# Reviewing a minibinder against a MarR-type protein

A loop proline, its ring exposed between charged and aromatic neighbors, marked the binding site on this target, an HTH marR-type domain-containing protein from Rhodobacterales. The binder was a 69-residue miniprotein. All structures and binding outcomes described here came from computation, and none was measured.

Target sequence, possibly one domain of the protein: MKNQADQIEAEAAATLLERMIRDIYGDKGSSAVQPLQWSILRYLRKTPADRNELRWIARYLGLTRAPVARALKTLESRGYVEQAISPADNRTKTVSLTVEGREKLNEDPIKVIADRILSLPKAEKLQFIRSIRTISLNLKSAPDDSNSKDPPSGG

Starting binder: SILKVMKSKLFKELVKLFAGDEGLKKMKKLEKKYEKNPFKDFTDEELDFSLRVFAQIGFDELKEYLNNQ

The two are predicted to dock like this:
């Protein structure tokens, strides 16, 4: 049974999480890399290259293709990504990091929070990771956009 | 290669940490599917799961780490 004090503490903790995320992205200039754009750069750095098409990026982010395509266009104009016609299917494009995009990720604000997590004693760090896993389960599903899926590749 | 990283001890430890025992069990099944037909036989749910795990763990960062050992 939850009591009022437990509810207050939980909401305070959630508020800290929201502020922590907002604080690391604090830039307001139009030339700053925006949170969605950072998410795209991280995806490209972290996932296998055969999953770096618009459809997979959008699927991972839980977004439709349009906002992701716009973010990719901005990242490309800034020299952080390149798009090329897919060798397997000339109707689709693959996305890759440029050297500049990879170097820009050295400035990724997520590292501020990652460093704070690393500073925790090992047992606390592991428990925090387990707790985040439990809390995050099923918070976001893939978007319901039936016309955004590509056909499966043939073998 | 993707398969070499999936078979590594460190990858399996990270999957267990970030996706639990059930997630590790699912990833081991996906390893077998990948070995036979890379990604071709993955269901939509399996594709979503693998994308989430690879991006969360930093699969390509792990690959580079293992290659530099």
């Amino acid at each position: 049974m939850k009591n009022q004090a437990d509810q207050i503490e939980a909401e305070a903790a959630a508020t800290l999480l929201e502020r922590m995320i907002r604080d690391i992205y604090g830039d307001k200039g139009s030339s700053a890399v925006q949170p969605l754009q950072w998410s795209i750069l991280r995806y490209l750095r972290k996932t296998p290259a055969d999953r770096n098409e618009l459809r997979w990026i959008a699927r991972y982010l839980g977004l439709t293709r349009a906002p992701v395509a716009r973010a990719l266009k901005t990242l490309e104009s800034r020299g952080y990504v390149e798009q090329a016609i897919s060798p397997a299917d000339n109707r689709t494009k693959t996305v890759s990091l440029t050297v500049e995009g990879r170097e820009k990720l050295n400035e990724d604000p997520i590292k501020v929070i990652a460093d704070r997590i690393l500073s925790l004693p090992k047992a606390e760090k592991l428990q925090f990771i387990r707790s985040i896993r439990t809390i995050s389960l099923n918070l976001k599903s893939a978007p319901d956009d039936s016309n955004s899926k590509d056909p499966p590749s043939g073998g | 290669s993707i398969l070499k990283v999936m078979k590594s001890k460190l990858f399996k430890e990270l999957v267990k940490l970030f996706a639990g025992d059930e997630g590790l069990k699912k990833m081991k099944k996906l390893e077998k599917k990948y070995e036979k037909n890379p990604f071709k036989d993955f269901t939509d749910e399996e594709l979503d799961f693998s994308l989430r795990v690879f991006a969360q763990i930093g699969f390509d960062e792990l690959k580079e780490y293992l290659n530099n050992q």

That proline, target P48, lay against binder I2, F54 and F59. The binder's fourth helix ran past target Y43, R51, W56, R59 and Y60, while its fifth met target R45, K46 and R102. Its second helix reached a separate patch formed by target L126, I129 and R133. Each design below made one substitution in the parent sequence, meaning the best binder up to that point.

## R52H

R52H left predicted affinity about where it was. In the binder's fourth helix, arginine had only grazed target Y60, whereas histidine packed against it. Neighboring binder L51 also gained contact with Y60 but lost target W56. The exchange apparently brought no net benefit, and the starting binder remained the parent sequence.

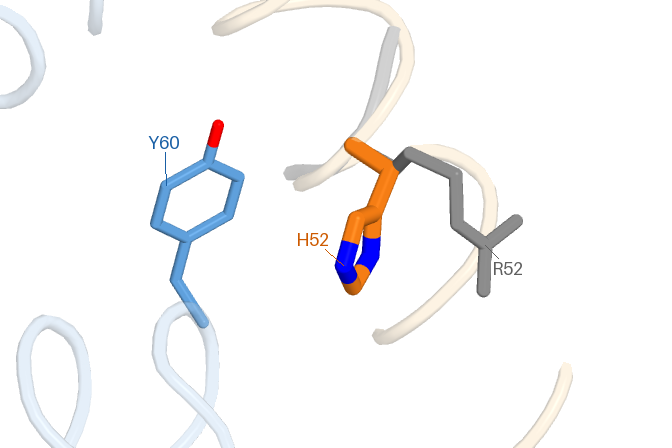
Binder R52H beside target Y60, with the old side chain gray, the new one orange and target residues blue. Dashes in these pictures mark polar contacts in a single prediction; some don't hold up in repeat predictions, and the text doesn't count them.

## F18S

F18S was predicted to destabilize the complex. The phenylalanine, in the second helix, had rested on target I129; the small, polar serine only brushed target R133. Binder L17 also lost I129, and binder K16 lost its backbone hydrogen bond to R133. The ring probably both covered nonpolar surface and held its neighbors in place. Serine was not kept.

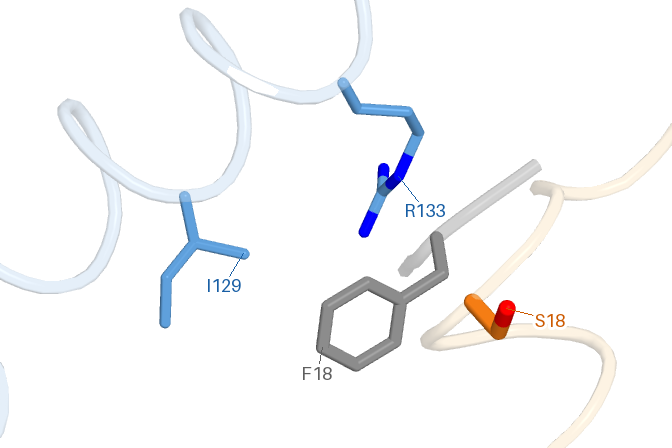
Binder F18S with target I129 and R133.

## K40R

The K40R design scored level with the parent sequence. Neither lysine nor arginine made a lasting target contact from this binder loop, so exchanging one positive side chain for another had little to alter. Lysine stayed.

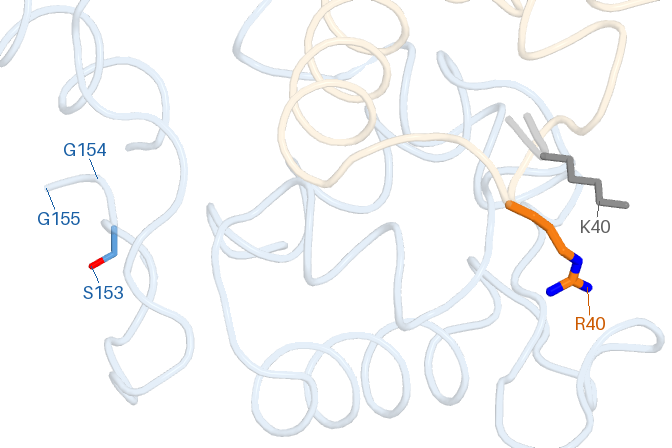
Binder K40R with target S153, G154 and G155.

## K16V

By the model, K16V was about as likely to bind as the parent sequence. This second-helix residue hydrogen-bonded to target R133 through its backbone, which valine could supply as well as lysine. Elsewhere, binder D44 gained a salt bridge to target R59 and binder L51 lost target W56. The substitution was not carried forward.

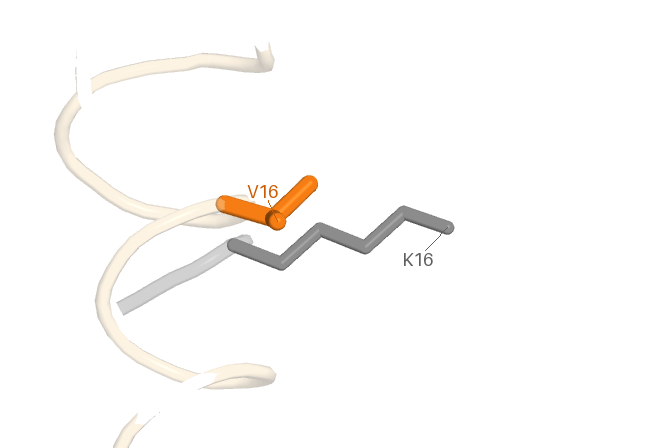
Binder K16V, with no target residue close enough to be drawn.

## F18M

F18M was expected to reduce affinity and was set aside. Methionine made only glancing contact with target I129 and R133, where phenylalanine had packed on I129. Taken with the serine result, this suggested that nonpolar character alone was insufficient, and that the broad, rigid ring fitted the patch better than a flexible chain.

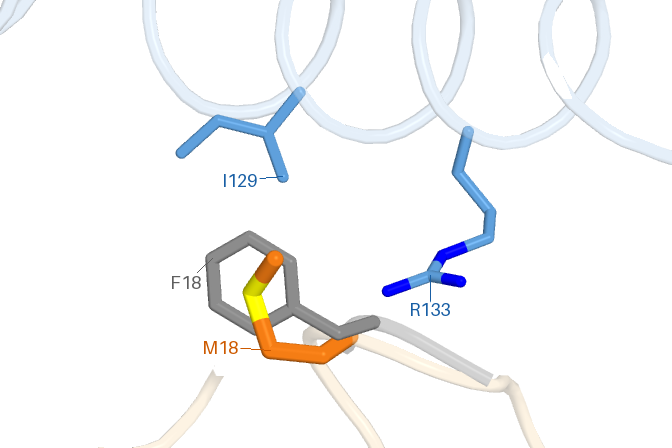
Binder F18M with target I129 and R133.

## L51I

L51I was predicted to stabilize the complex. At this fourth-helix position, isoleucine packed against the same target residues as leucine had: Y43, R51 and W56. Branching nearer the backbone may have suited the space, but the contacts did not explain the gain. The L51I design became the parent sequence.

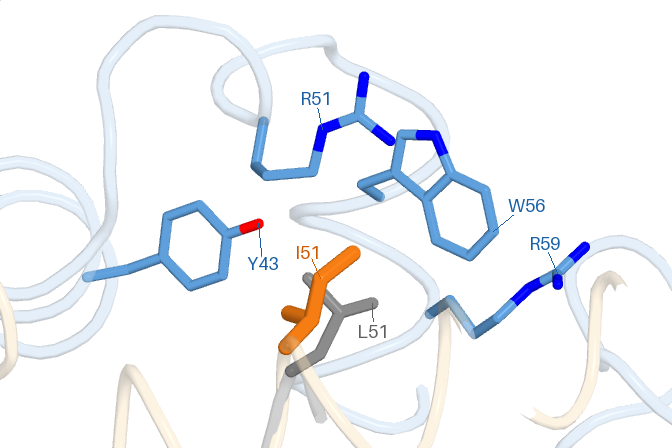
Binder L51I among target Y43, R51, W56 and R59.

## L17D

With L17D, binding became far less likely by the model. The second-helix leucine had packed on target L126 and I129 and made a backbone hydrogen bond to R133. Aspartate kept only a faint contact with R133, and the pose shifted. Binder F18 lost I129 and binder K16 lost its bond to R133, although binder I51 gained target Y60. A charge was probably too costly to bury on this nonpolar patch, even near an arginine. Leucine was retained.

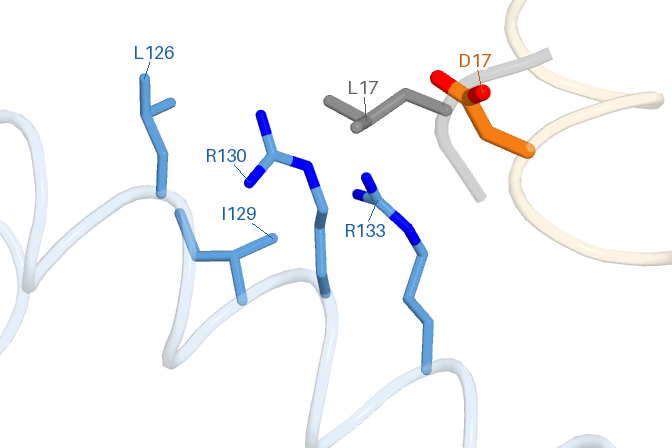
Binder L17D with target L126, I129, R130 and R133.

## F59Y

The F59Y design scored below the parent sequence and was dropped. Like phenylalanine, tyrosine in the fifth helix packed on target P48 and shared a backbone hydrogen bond with target K46. Adjacent binder D60, however, lost its own backbone bond to K46. New contacts, from binder D60 to target R45, binder D44 to target W56 and binder R52 to target Y60, did not compensate. The added hydroxyl may have nudged the backbone out of its best alignment.

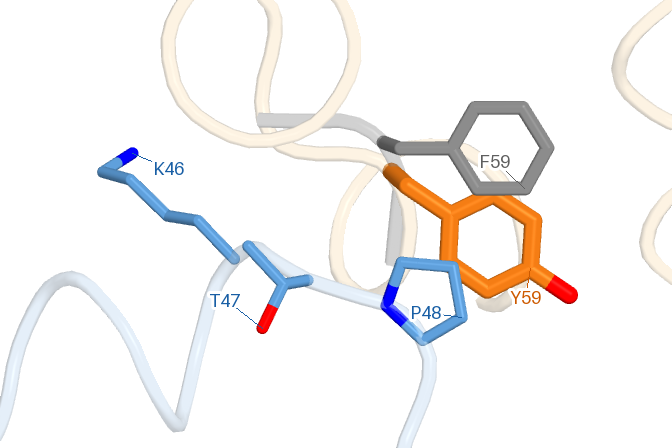
Binder F59Y with target K46, T47 and P48.

## D60H

D60H was predicted to destabilize the complex severely. The fifth-helix aspartate had been joined to target K46 backbone to backbone. Histidine instead packed on target R45 and T47 and hydrogen-bonded to the T47 backbone, while binder R52 gained target Y60. Losing the original pairing, along with a negative charge beside basic target residues, plausibly outweighed these additions. Aspartate stayed.

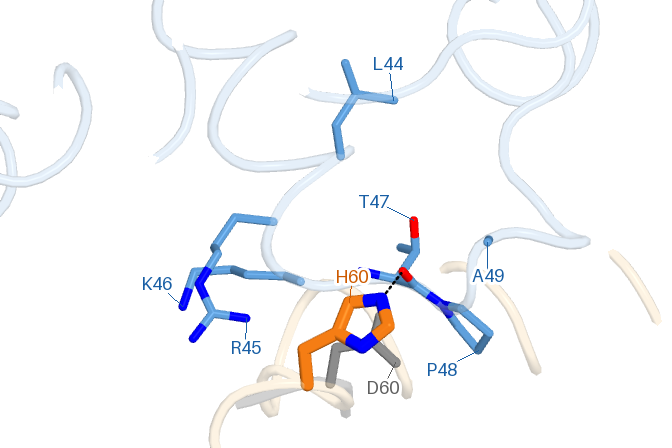
Binder D60H with target L44, R45, K46, T47, P48 and A49.

## F18M alongside I51

Made in the parent sequence that carried I51, F18M was expected to reduce affinity sharply. Methionine again barely reached target I129 and R133. This time binder L17 also lost target L126, while binder I51 gained target Y60. The result reinforced the inference that the ring supported packing across this patch, and phenylalanine remained.

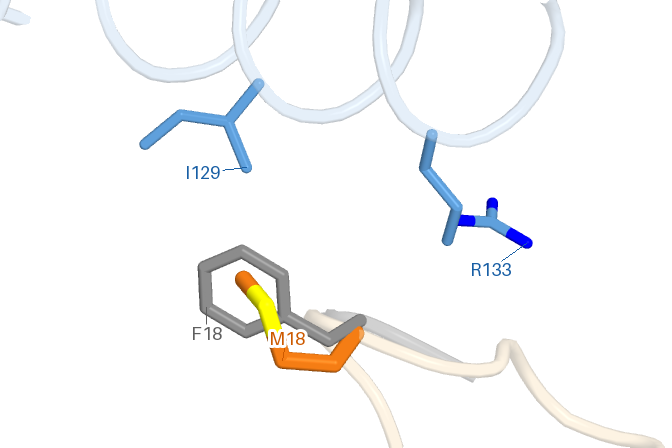
Binder F18M in the I51 background, with target I129 and R133.

## I51D

I51D made binding more likely, by the model. Isoleucine had packed on target Y43, R51 and W56. Aspartate gave up both aromatic contacts but stayed against target R51 and formed a salt bridge with it. Nearby, binder R52 settled on target Y60 and binder F54 gained target T47. A position occupied by nonpolar side chains had evidently also been within reach of a positive charge, and pairing with it seemed worth more than the lost packing. This design became the parent sequence.

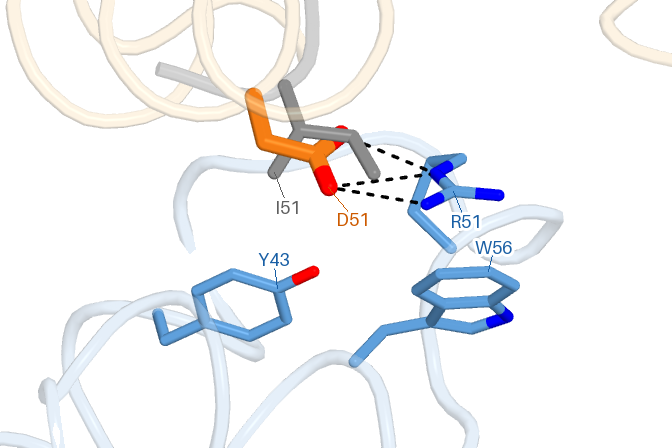
Binder I51D with target Y43, R51 and W56.

## G23K

The G23K design scored far below the parent sequence and was discarded. Glycine, in the third helix, had made no steady target contact, yet with lysine the model could not place the binder confidently. Lost contacts therefore offered no explanation. The position may have needed glycine's small size or backbone freedom.

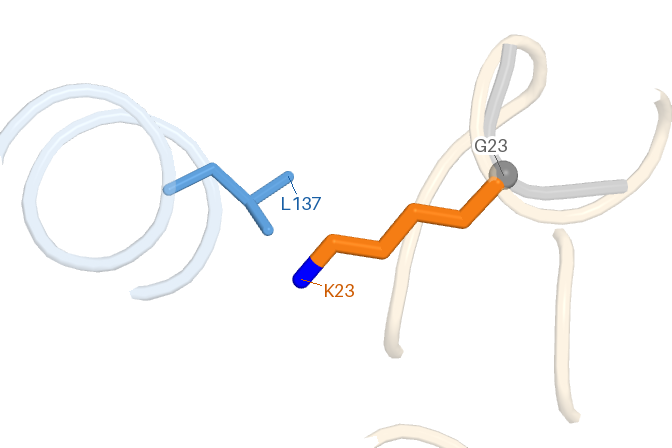
Binder G23K laid onto the parent sequence's pose, with target L137.

## F54K

F54K was expected to reduce affinity greatly and was not kept. The fourth-helix phenylalanine had covered target T47 and P48, whereas the lysine design had no reliable pose. Aromatic rings pack well against proline, and lysine probably removed that fit while bringing positive charge to an already basic site.

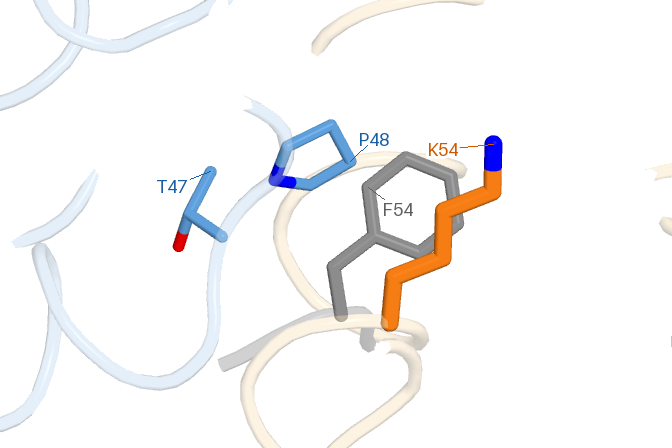
Binder F54K with target T47 and P48.

## E64R

E64R was predicted to destabilize the complex strongly. From the fifth helix, glutamate had formed salt bridges with target R45 and R102. Arginine lost both and put a like charge near R45. Binder E61 picked up a bridge to R45, while binder R52 lost target Y60. Replacing attraction with repulsion was the likely cause, and glutamate was retained.

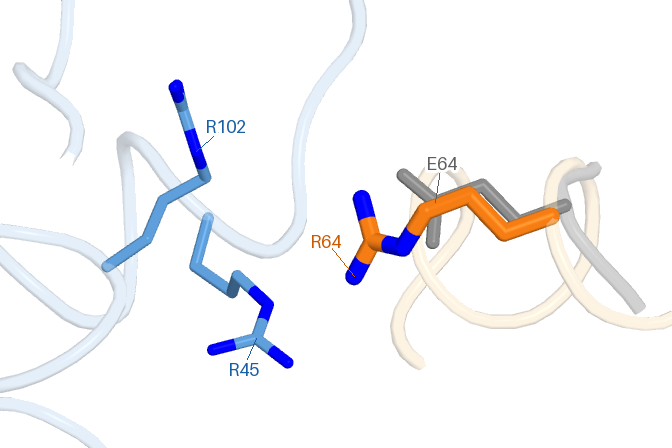
Binder E64R with target R45 and R102.

## F39E

The model found F39E much less likely to bind. This loop phenylalanine had packed on target D50 and R51, but glutamate held no steady contact. Binder Y34 and S50 gained hydrogen bonds to R51, and binder F54 gained R51 while losing target T47. The ring may have steadied the target loop in a way that an acid, possibly repelled by D50, could not. The substitution was rejected.

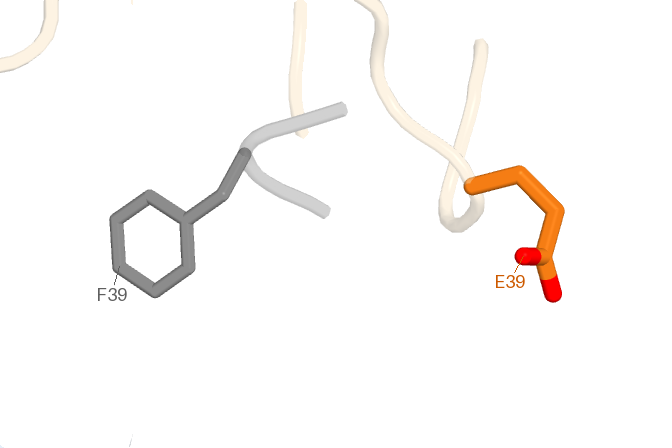
Binder F39E, with the old binder laid onto the new pose and no target residue close enough to be drawn.

## A55M

A55M made little difference to expected affinity. In the fourth helix, alanine had touched only target Y60; methionine also reached target R42, Y43, K46 and T47, and binder D60 gained a salt bridge to target R45. Across the interface, however, binder L17 lost target L126 and I129, and binder K16 lost its bond to R133. Gains and losses may have cancelled, and the parent sequence stood.

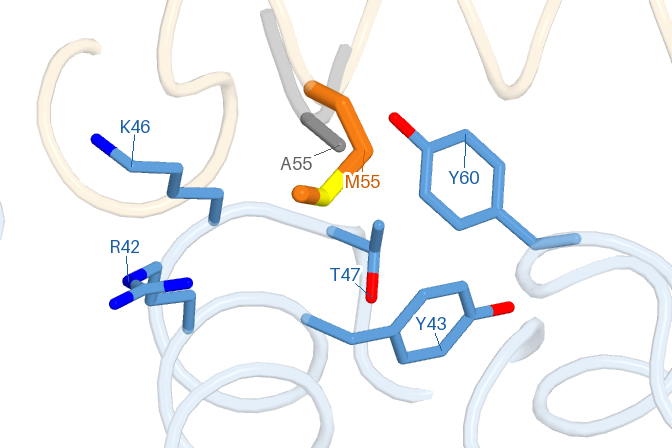
Binder A55M with target R42, Y43, K46, T47 and Y60.

## The final design

The best design came from L51I followed by I51D, so it differed from the start only by L51D. It was predicted to bind far better than the starting binder, with a confidently modelled interface.

Final binder: SILKVMKSKLFKELVKLFAGDEGLKKMKKLEKKYEKNPFKDFTDEELDFSDRVFAQIGFDELKEYLNNQ

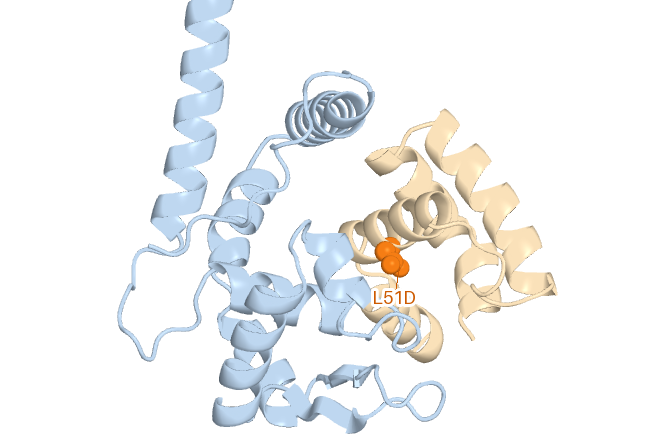
The final complex, with the target pale blue, the binder pale orange and the substituted side chain, binder D51, as orange spheres.

## What the target wanted

The predictions favored acids placed directly against the target's basic residues: binder D51 at target R51, E64 between R45 and R102, and D60 beside K46, where backbone pairing also seemed to matter. Binder D44 and D48 bridged to target R59, and E61 to K46, although these were never varied.

They equally favored nonpolar anchors: binder F54 and F59 on target P48, F39 on D50 and R51, and L17 and F18 on the L126 and I129 patch. Phenylalanine outscored even methionine at binder position 18 and tyrosine at 59. Binder positions 16, 40, 52 and 55 tolerated the substitutions tried, without predicted gain.

The changes to avoid, by the model, were charges in place of binder L17, F39 or F54, loss of the acids at 60 and 64, and lysine in place of G23. A nearby target arginine did not by itself justify an acid: the one that helped formed a salt bridge and left the surrounding anchors seated.